Engineer: This largely helical site mixes charged and amide side chains with exposed leucine and isoleucine, so a binder must cover greasy patches while satisfying the polar groups beside them. The target is COMM domain-containing protein 3 from Clastoptera arizonana, and the binder is an antibody Fv.

Target sequence: MQLSPQVGIGLKRLTNQNLISDDTFKQILQTSSIILKNPESSLDKNLNHLCGSKGDIVKESFASLLTLFVESARHDLDSITFSSFLESYSTNSSRISNIVKVYNHFKDSFQQSLKHIGTFFPQIINVHWRLDKLL

Starting Fv: VH: QVQLQQSGAELVKPGASVKLSCKASGYTLTDYYIYWVKQRPGQGLEWIGEINMDDGDTNFNEKFKSKATLTVDKSSSTAYMQLSSLTSEDSAVYYCTRGPFSGYWGQGTLVTVSA VL: DIQMTQSPASLSVSVGETVTITCRASENIGLGLAWYQQKQGKSPQLLVYAAYLLDDGVPSRFSGSGSGTQYSLKINSLQSEDFGSYYCQHSYKDLITFGGGTKLEIK

Predicted complex (target, then binder):
């Protein structure tokens, strides 16, 4: 599985405690869980609370995380492989562990949704476009 | 270390006003909201409102919109909540916290409204 | 506004027992729910966010579940330090609302 350089930058930022605080990281995970559970859910209030005065870094990290989840589910990565892939971007084991918990929670139901939608590419573009419009 | 230090206990008369403080330290103040929570003795938690520590923008629980006023002093890293027209219903512990999902809460300020 | 109904209001249990506390939202809040623990005379402490994610440092005997309008906090093999009050909190669809609380007492 290969991710774009831009996604890799977002994943490095997501796991950097100097750029994204623990409180903001938890908000990213909660917002990710909401979207993975119901892709049609409103992002307005969740994103407003996330972005404050630091929107661009948070938006890019959040979009990169969603891309990681989608691509990992399409490639049917197990928890160990998913975790090892994340370790290539970060040594922050606590954040990696929490990201893995989210992946494990939604992997099977999300894979079922991907089988019925068809192509991967339009969904990734739509997620980035919606985040940019809202923020 | 992140700390939220609240002002000391207040004993006040009905009809008066009180101004509570929450001094933040150990983090970049302007990156976070400060939330205020009320707890009456033996009762649950009620959200009062929130303030953006950067621009002073506020949101309130409708129940408290006419009761509470939230302000910030960025130079002292301090958030304030003023409670007006106090009644016995306002006797409570008041907490400040750095936001939803935050492990950082102030120690609480006891307000007692007594004739 | 969204109302959060929490049950039971109080519960007497012994150390080592398994406890389940429930929270019902008046409308669909998805995974926008948190759980807090409050010990006597202390400020609340976050246990669970996003309905199922444990906060760092929270013992694994705690677990959260649910979505939509019904949520549960489960405490396996209850320890003496777990006695206190527990609150659910809505945090995503509207302003913030807490449940009425559950007081967990030693039997």
């Amino acid at each position: 599985m290969q991710l774009s350089p831009q996604v890799g930058i977002g994943l490095k930022r997501l796991t950097n405690q100097n750029l994204i605080s623990d409180d903001t990281f938890k908000q990213i995970l909660q917002t990710s869980s909401i979207i993975l559970k119901n892709p049609e859910s409103s992002l307005d209030k969740n994103l407003n609370h996330l972005c404050g005065s630091k929107g661009d870094i948070v938006k890019e990290s959040f979009a990169s995380l969603l891309t990681l989840f989608v691509e990992s589910a399409r490639h049917d990565l197990d928890s160990i492989t998913f975790s090892s892939f994340l370790e290539s971007y970060s040594t922050n084991s606590s954040r990696i562990s929490n990201i893995v918990k989210v992946y494990n929670h939604f992997k099977d139901s999300f894979q079922q949704s991907l089988k019925h939608i068809g192509t991967f590419f339009p969904q990734i573009i739509n997620v980035h476009w919606r985040l940019d419009k809202l923020l | 270390q992140v700390q939220l230090q609240q002002s000391g206990a207040e004993l006040v008369k009905p009809g008066a006003s009180v101004k509570l403080s929450c001094k933040a330290s150990g983090y970049t103040l302007t990156d976070y909201y400060i939330y205020w929570v009320k707890q009456r003795p033996g009762q649950g938690l009620e959200w009062i409102g929130e303030i953006n520590m950067d621009d002073g923008d506020t949101n309130f629980n409708e129940k408290f919109k006419s009761k509470a006023t939230l302000t910030v002093d960025k130079s002292s890293s301090t958030a304030y909540m003023q409670l007006s027209s106090l009644t016995s219903e306002d006797s409570a512990v008041y907490y400040c916290t750095r936001g939803p999902f935050s492990g950082y809460w102030g120690q609480g300020t006891l307000v007692t409204v007594s004739a | 506004d969204i109302q959060m109904t929490q049950s039971p209001a109080s519960l007497s249990v012994s150390v080592g027992e398994t406890v389940t506390i429930t929270c019902r939202a008046s409308e669909n809040i998805g995974l926008g729910l948190a759980w807090y623990q409050q010990k006597q005379g202390k400020s609340p402490q976050l246990l669970v966010y996003a309905a199922y994610l444990l906060d760092d440092g929270v013992p694994s005997r705690f677990s959260g579940s649910g979505s939509g309008t019904q949520y549960s906090l489960k405490i396996n093999s209850l320890q003496s330090e777990d006695f206190g009050s527990y609150y659910c909190q809505h945090s995503y669809k509207d302003l913030i609302t807490f449940g009425g609380g559950t007081k967990l007492e030693i039997k």

Analyst: Every structure and binding outcome here is computed, with nothing measured. H: and L: mark the binder's heavy and light chains, each numbered sequentially, and unprefixed residues are the target's. Each variant is compared with the parent sequence, the best design so far.

Engineer: H:Tyr32 hydrogen-bonds to Ser21, and framework residue L:Tyr49 rests against Lys26. Does H:p.Tyr32Trp with L:p.Tyr49Pro compromise binding?

Analyst: Yes, predicted binding is far worse, and no reliable pose emerges. Tryptophan may crowd its neighbours, or proline may distort the framework, but their effects cannot be separated.

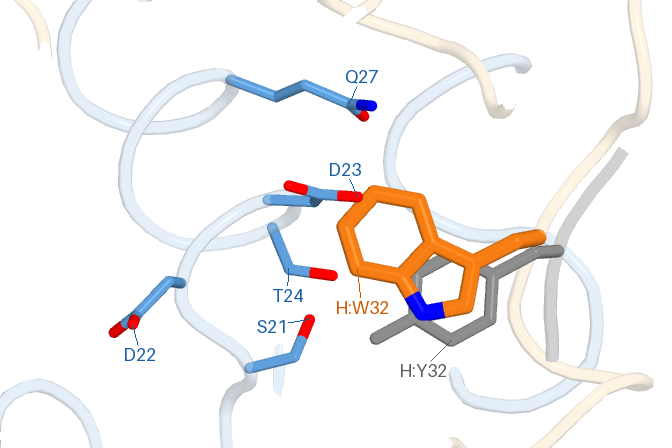
H:p.Tyr32Trp is overlaid on the earlier pose near Ser21 and Asp23, with the old side chain gray, the new one orange and target residues blue. Only one of the repeated predictions is pictured each time, with dashes for its possible hydrogen bonds; a bond that most other predictions lack is treated as absent in the text.

Engineer: L:Gly30, in CDR-L1, has no consistent target contact. Assess whether L:p.Gly30Leu damages binding.

Analyst: It doesn't; predicted binding improves, and this becomes the parent sequence. Leucine lies against Ile34 and Asn38, probably covering surface that glycine leaves exposed. Elsewhere, L:Tyr49 gains a hydrogen bond to Asn98, while L:Leu31 leaves Ser33.

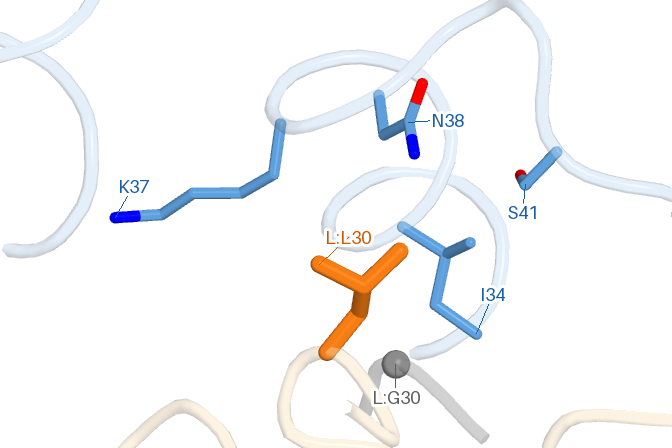
L:p.Gly30Leu is shown with Ile34, Lys37 and Asn38.

Engineer: H:Asp31 hydrogen-bonds to Ser53 and touches Lys54, while L:Tyr52 meets His105. What is the binding consequence of H:p.Asp31Gln with L:p.Tyr52Val?

Analyst: Greatly reduced binding is predicted. Glutamine keeps the Lys54 contact and makes backbone hydrogen bonds to Ser53 and Lys54, valine still meets His105, and H:Tyr32 now touches Lys54. These contacts don't explain the drop.

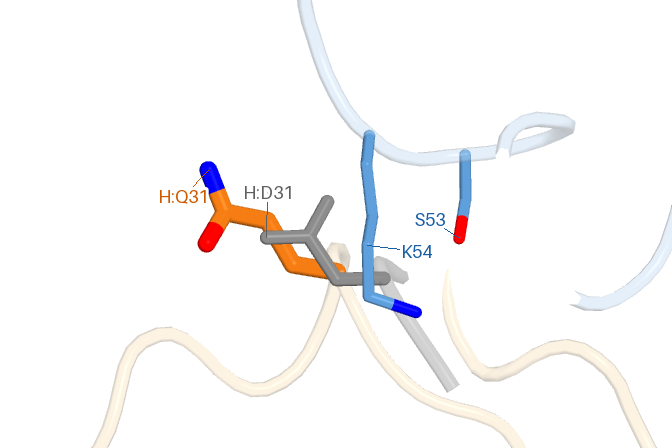
H:p.Asp31Gln is shown with Ser53 and Lys54.

Engineer: L:Tyr49 contacts Lys26 and Asn98, and L:Ala50 sits against Gln30. If we make L:p.Tyr49Asn and L:p.Ala50Asp, do we lose affinity?

Analyst: Yes, expected affinity falls steeply, with no dependable pose. Losing the ring could be responsible, as could pressing a carboxylate into alanine's small space.

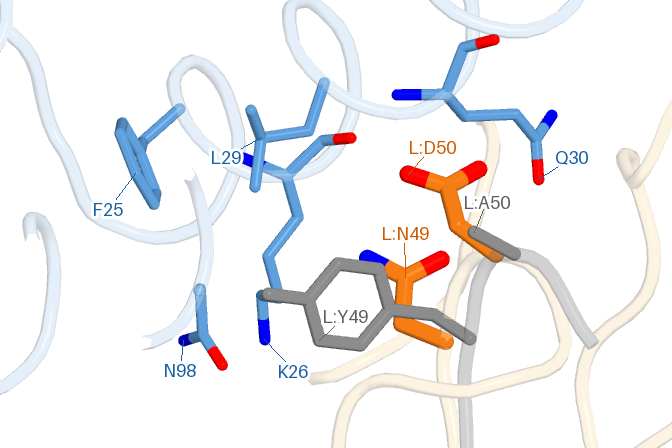
L:p.Tyr49Asn and L:p.Ala50Asp are overlaid on the earlier pose near Lys26, Gln30 and Asn98.

Engineer: L:Gly32 grazes Gln30, and L:Tyr92 in CDR-L3 leans on Ile34. Does L:p.Gly32Ala with L:p.Tyr92Leu give a stronger binder or a weaker one?

Analyst: A stronger one, as modelled, and both swaps join the parent sequence. Alanine lightly touches Gln30 and Ile34, while leucine skims Leu43 and Asn46. L:Tyr52 gains a hydrogen bond to Ser33, and L:Asp94 a salt bridge with Lys45. The light chain may settle better overall, though neither swap can be credited alone.

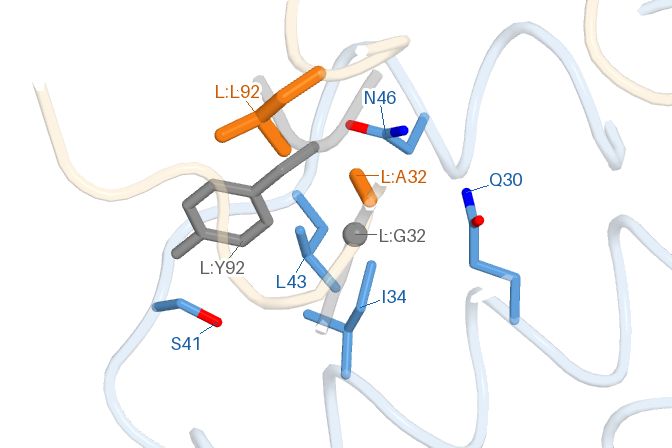
L:p.Tyr92Leu and L:p.Gly32Ala are shown with Gln30, Ile34, Leu43 and Asn46.

Engineer: L:Leu30 covers Ile34 and Asn38, and L:Lys93 just reaches Asn46. Can L:p.Leu30Arg with L:p.Lys93Asn be regarded as beneficial?

Analyst: No, the pair is predicted to be inconsequential and isn't kept. Arginine retains Ile34 and hydrogen-bonds to Ser41, while asparagine grazes Lys45 and Asn46. The L:Tyr49 bond to Asn98 and the L:Asp94 salt bridge disappear. Arginine's hydrocarbon stem may stand in for leucine.

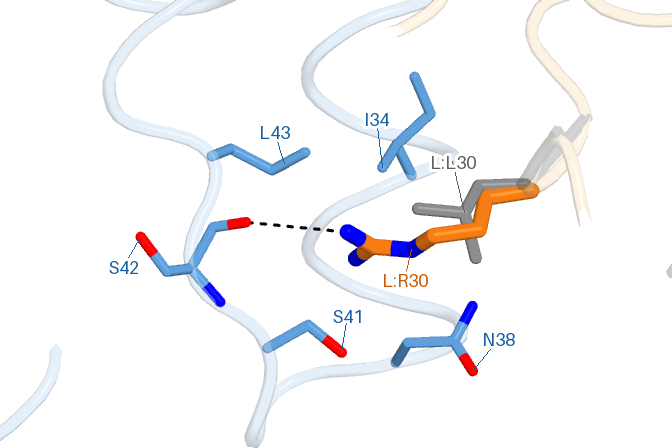
L:p.Leu30Arg is shown with Ile34, Asn38 and Ser41.

Engineer: In the parent sequence, L:Tyr49 still lies on Lys26 and bonds to Asn98. Does L:p.Tyr49Lys compromise binding?

Analyst: Yes, severely in the prediction, which yields no trustworthy pose. Replacing a flat ring with a positive charge beside Lys26 plausibly costs packing and adds repulsion.

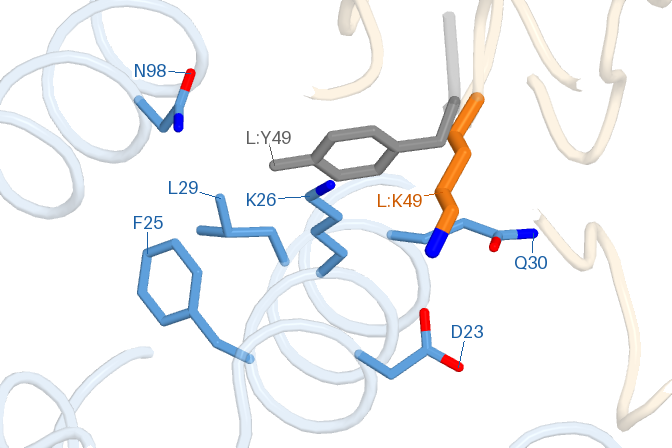
L:p.Tyr49Lys is shown with Lys26, Leu29 and Asn98.

Engineer: L:Leu31 rests on Lys37. Assess whether L:p.Leu31Ile damages binding.

Analyst: It doesn't; computed binding is stable, and leucine stays. Isoleucine contacts Ser33 and Ile34 instead, apparently an even trade along the same helix.

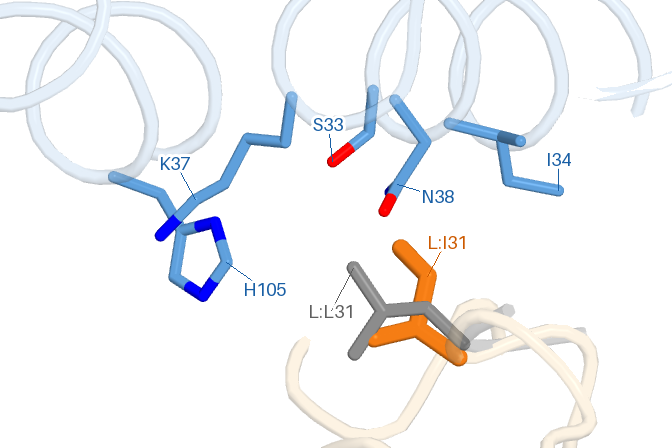
L:p.Leu31Ile is shown with Ser33, Ile34 and Lys37.

Engineer: L:Leu33 scarcely reaches Gln30, and L:Tyr49 engages Lys26 and Asn98. Summarise the consequence of L:p.Leu33Phe with L:p.Tyr49Phe.

Analyst: Predicted binding is essentially unaltered, so neither is adopted. L:Phe33 remains at the edge of Gln30, and L:Leu31 picks up Ser33. L:Phe49 lies against Lys26 and Leu29 without the Asn98 bond, suggesting that the ring matters more than its hydroxyl.

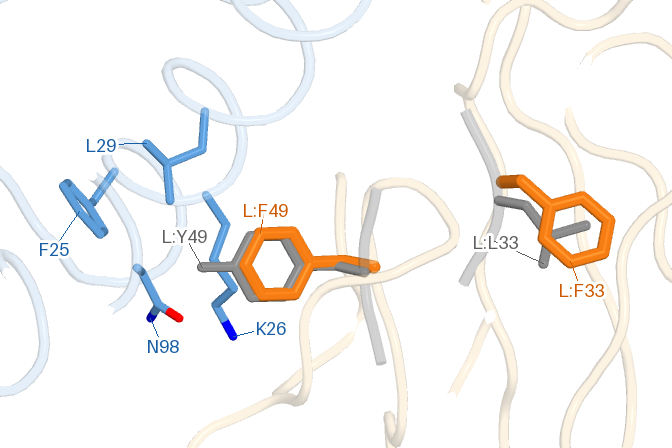
L:p.Tyr49Phe and L:p.Leu33Phe are shown with Lys26, Leu29 and Asn98.

Engineer: L:Asp94 forms a salt bridge with Lys45. If we make L:p.Asp94Thr, do we lose affinity?

Analyst: No, modelled affinity is kept, although threonine only brushes Lys45. Water may compete well enough for these charges that pairing them adds little. The parent sequence stands.

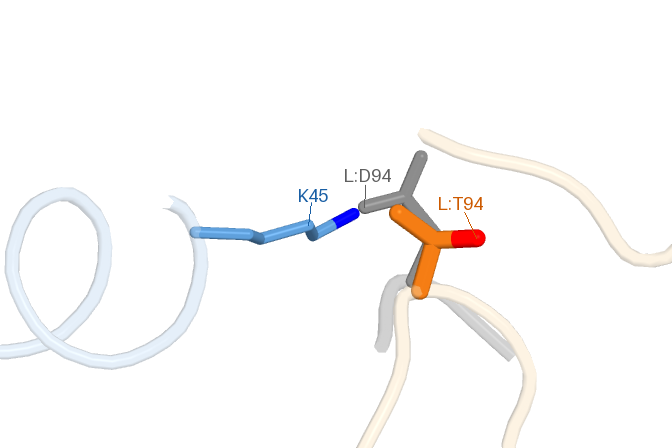
L:p.Asp94Thr is shown with Lys45.

Engineer: H:Asp31 now only skims Ser53 and Lys54, and L:Leu31 meets Lys37. Is the variant with H:p.Asp31Gln and L:p.Leu31Ile stronger or weaker?

Analyst: Neither; it is expected to bind equivalently and isn't carried forward. Glutamine lies against Lys54 with a backbone hydrogen bond, and isoleucine meets Ile34. This points toward L:p.Tyr52Val as the cause of the earlier drop, though the parent sequence has changed since.

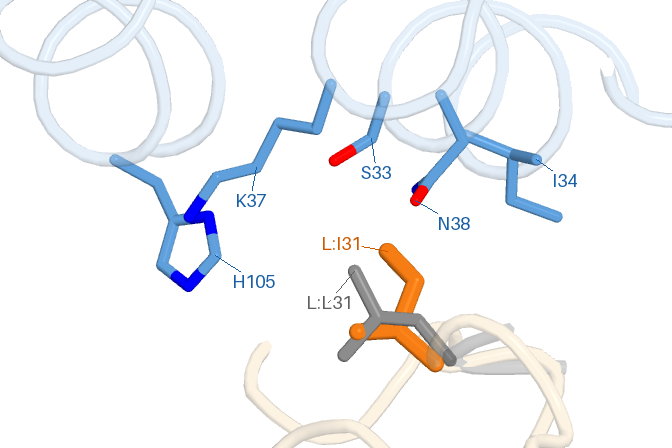
L:p.Leu31Ile is shown with Ile34, Lys37 and His105.

Engineer: H:Tyr33 sits against His49, and L:Asp94 pairs with Lys45. Can H:p.Tyr33Phe with L:p.Asp94Tyr be considered beneficial?

Analyst: No, the predicted effect is negligible, and the parent sequence remains. Phenylalanine keeps the His49 contact, while the new tyrosine touches and hydrogen-bonds to that histidine. Again the salt bridge seems dispensable.

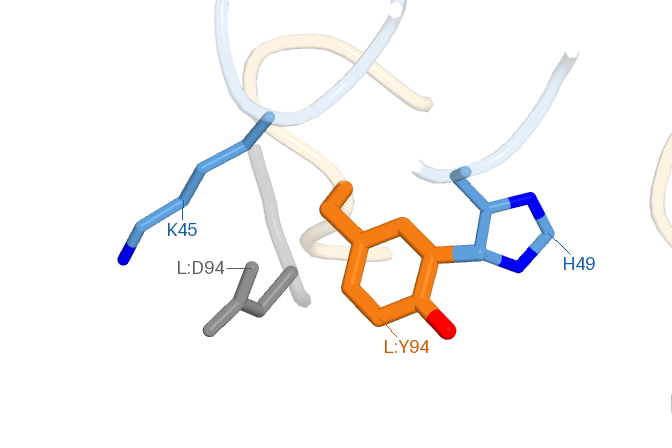
L:p.Asp94Tyr is shown with Lys45 and His49.

Engineer: H:Thr30 in CDR-H1 grazes Ser53, and L:Ser91 grazes Gln30 and Asn46. Does H:p.Thr30Asp with L:p.Ser91Asn compromise binding?

Analyst: No, it's a predicted improvement, and both enter the parent sequence. Aspartate hydrogen-bonds to the Ser21 backbone and the Ser21 and Thr24 side chains, while its own backbone bonds to Thr24 and Lys54. Asparagine hydrogen-bonds to Gln30.

Elsewhere, H:Asp31 replaces H:Tyr32 in bonding to Ser21, H:Pro100 meets Gln27, and the H:Gly103 backbone bonds to Asp23. Lys26 loses its bond to the H:Phe101 backbone and its contact with L:Leu46. A carboxylate may suit the donors at the start of this helix, and asparagine reaches farther than serine, but either swap could drive the gain.

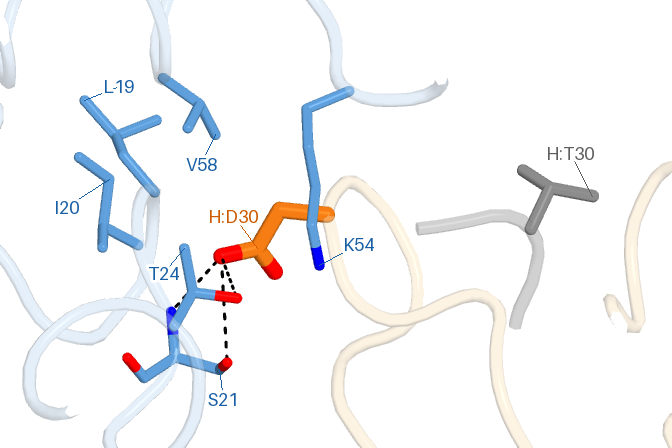
H:p.Thr30Asp is shown near Ser21, Thr24 and Lys54, with the old binder overlaid on the new pose.

Engineer: H:Tyr32 now lies against Ser53 and Lys54. Assess whether H:p.Tyr32Phe damages binding.

Analyst: It doesn't; predicted binding holds steady. Phenylalanine only skims Lys54, so the hydroxyl and closer packing seem unnecessary in this pose. Tyrosine stays.

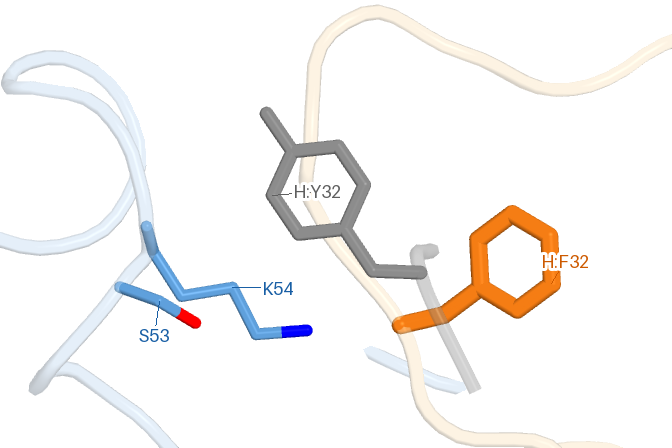
H:p.Tyr32Phe is shown with Ser53 and Lys54.

Engineer: H:Asp30 bonds to Ser21, Thr24 and Lys54. H:Tyr104 in CDR-H3 rests on Asp22 and Asp23, hydrogen-bonding to Asp22. What follows from H:p.Asp30Glu with H:p.Tyr104Arg?

Analyst: Computed binding is about the same, and neither is kept. Glutamate retains the Ser21 backbone bond and touches Lys54, while arginine merely brushes both aspartates. General charge attraction might offset the lost contacts.

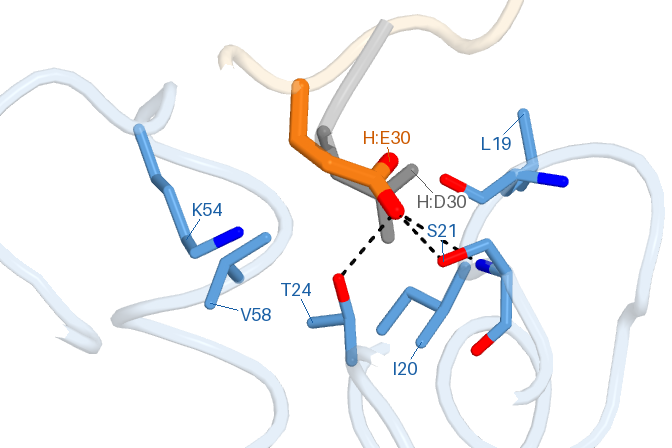
H:p.Asp30Glu is shown with Ser21, Thr24 and Lys54.

Engineer: Which design is best overall?

Analyst: The one carrying H:p.Thr30Asp, L:p.Gly30Leu, L:p.Gly32Ala, L:p.Ser91Asn and L:p.Tyr92Leu. It is predicted to bind far better than the starting Fv, with a confidently modelled interface.

Final Fv: VH: QVQLQQSGAELVKPGASVKLSCKASGYTLDDYYIYWVKQRPGQGLEWIGEINMDDGDTNFNEKFKSKATLTVDKSSSTAYMQLSSLTSEDSAVYYCTRGPFSGYWGQGTLVTVSA VL: DIQMTQSPASLSVSVGETVTITCRASENILLALAWYQQKQGKSPQLLVYAAYLLDDGVPSRFSGSGSGTQYSLKINSLQSEDFGSYYCQHNLKDLITFGGGTKLEIK

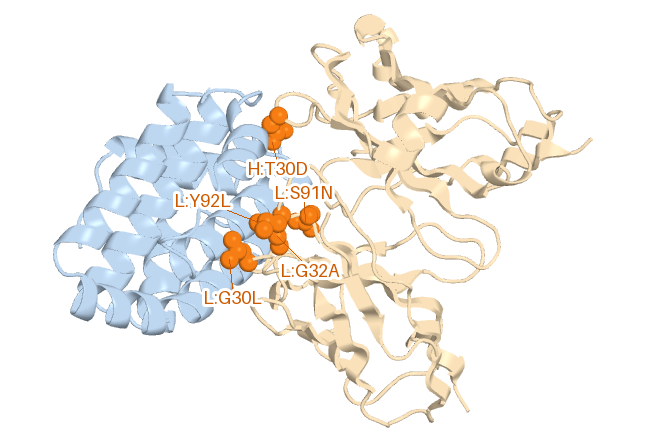
The final complex shows the target in pale blue and the binder in pale orange, with side chains that differ from the start as orange spheres.

Engineer: What does this target want from a binder?

Analyst: The predictions favor an aromatic ring at L:49 against Lys26, and a side chain at L:30 long enough to cover Ile34. As pairs, they favor alanine at L:32 with leucine at L:92, and a carboxylate at H:30 near Ser21 with an amide at L:91 facing Gln30. The modelled interface also rests on heavy-chain aromatics at His49, H:Phe101 across Lys26, Gln27 and Gln30, L:Leu53 on Leu29, and L:Asp55 paired with Lys26, although their necessity is untested.

L:31 and L:94 appear tolerant of change. The predictions argue against lysine at L:49 and probably against any loss of that ring. Tryptophan at H:32, aspartate at L:50 and valine at L:52 also warrant caution, though each fares badly only alongside another swap.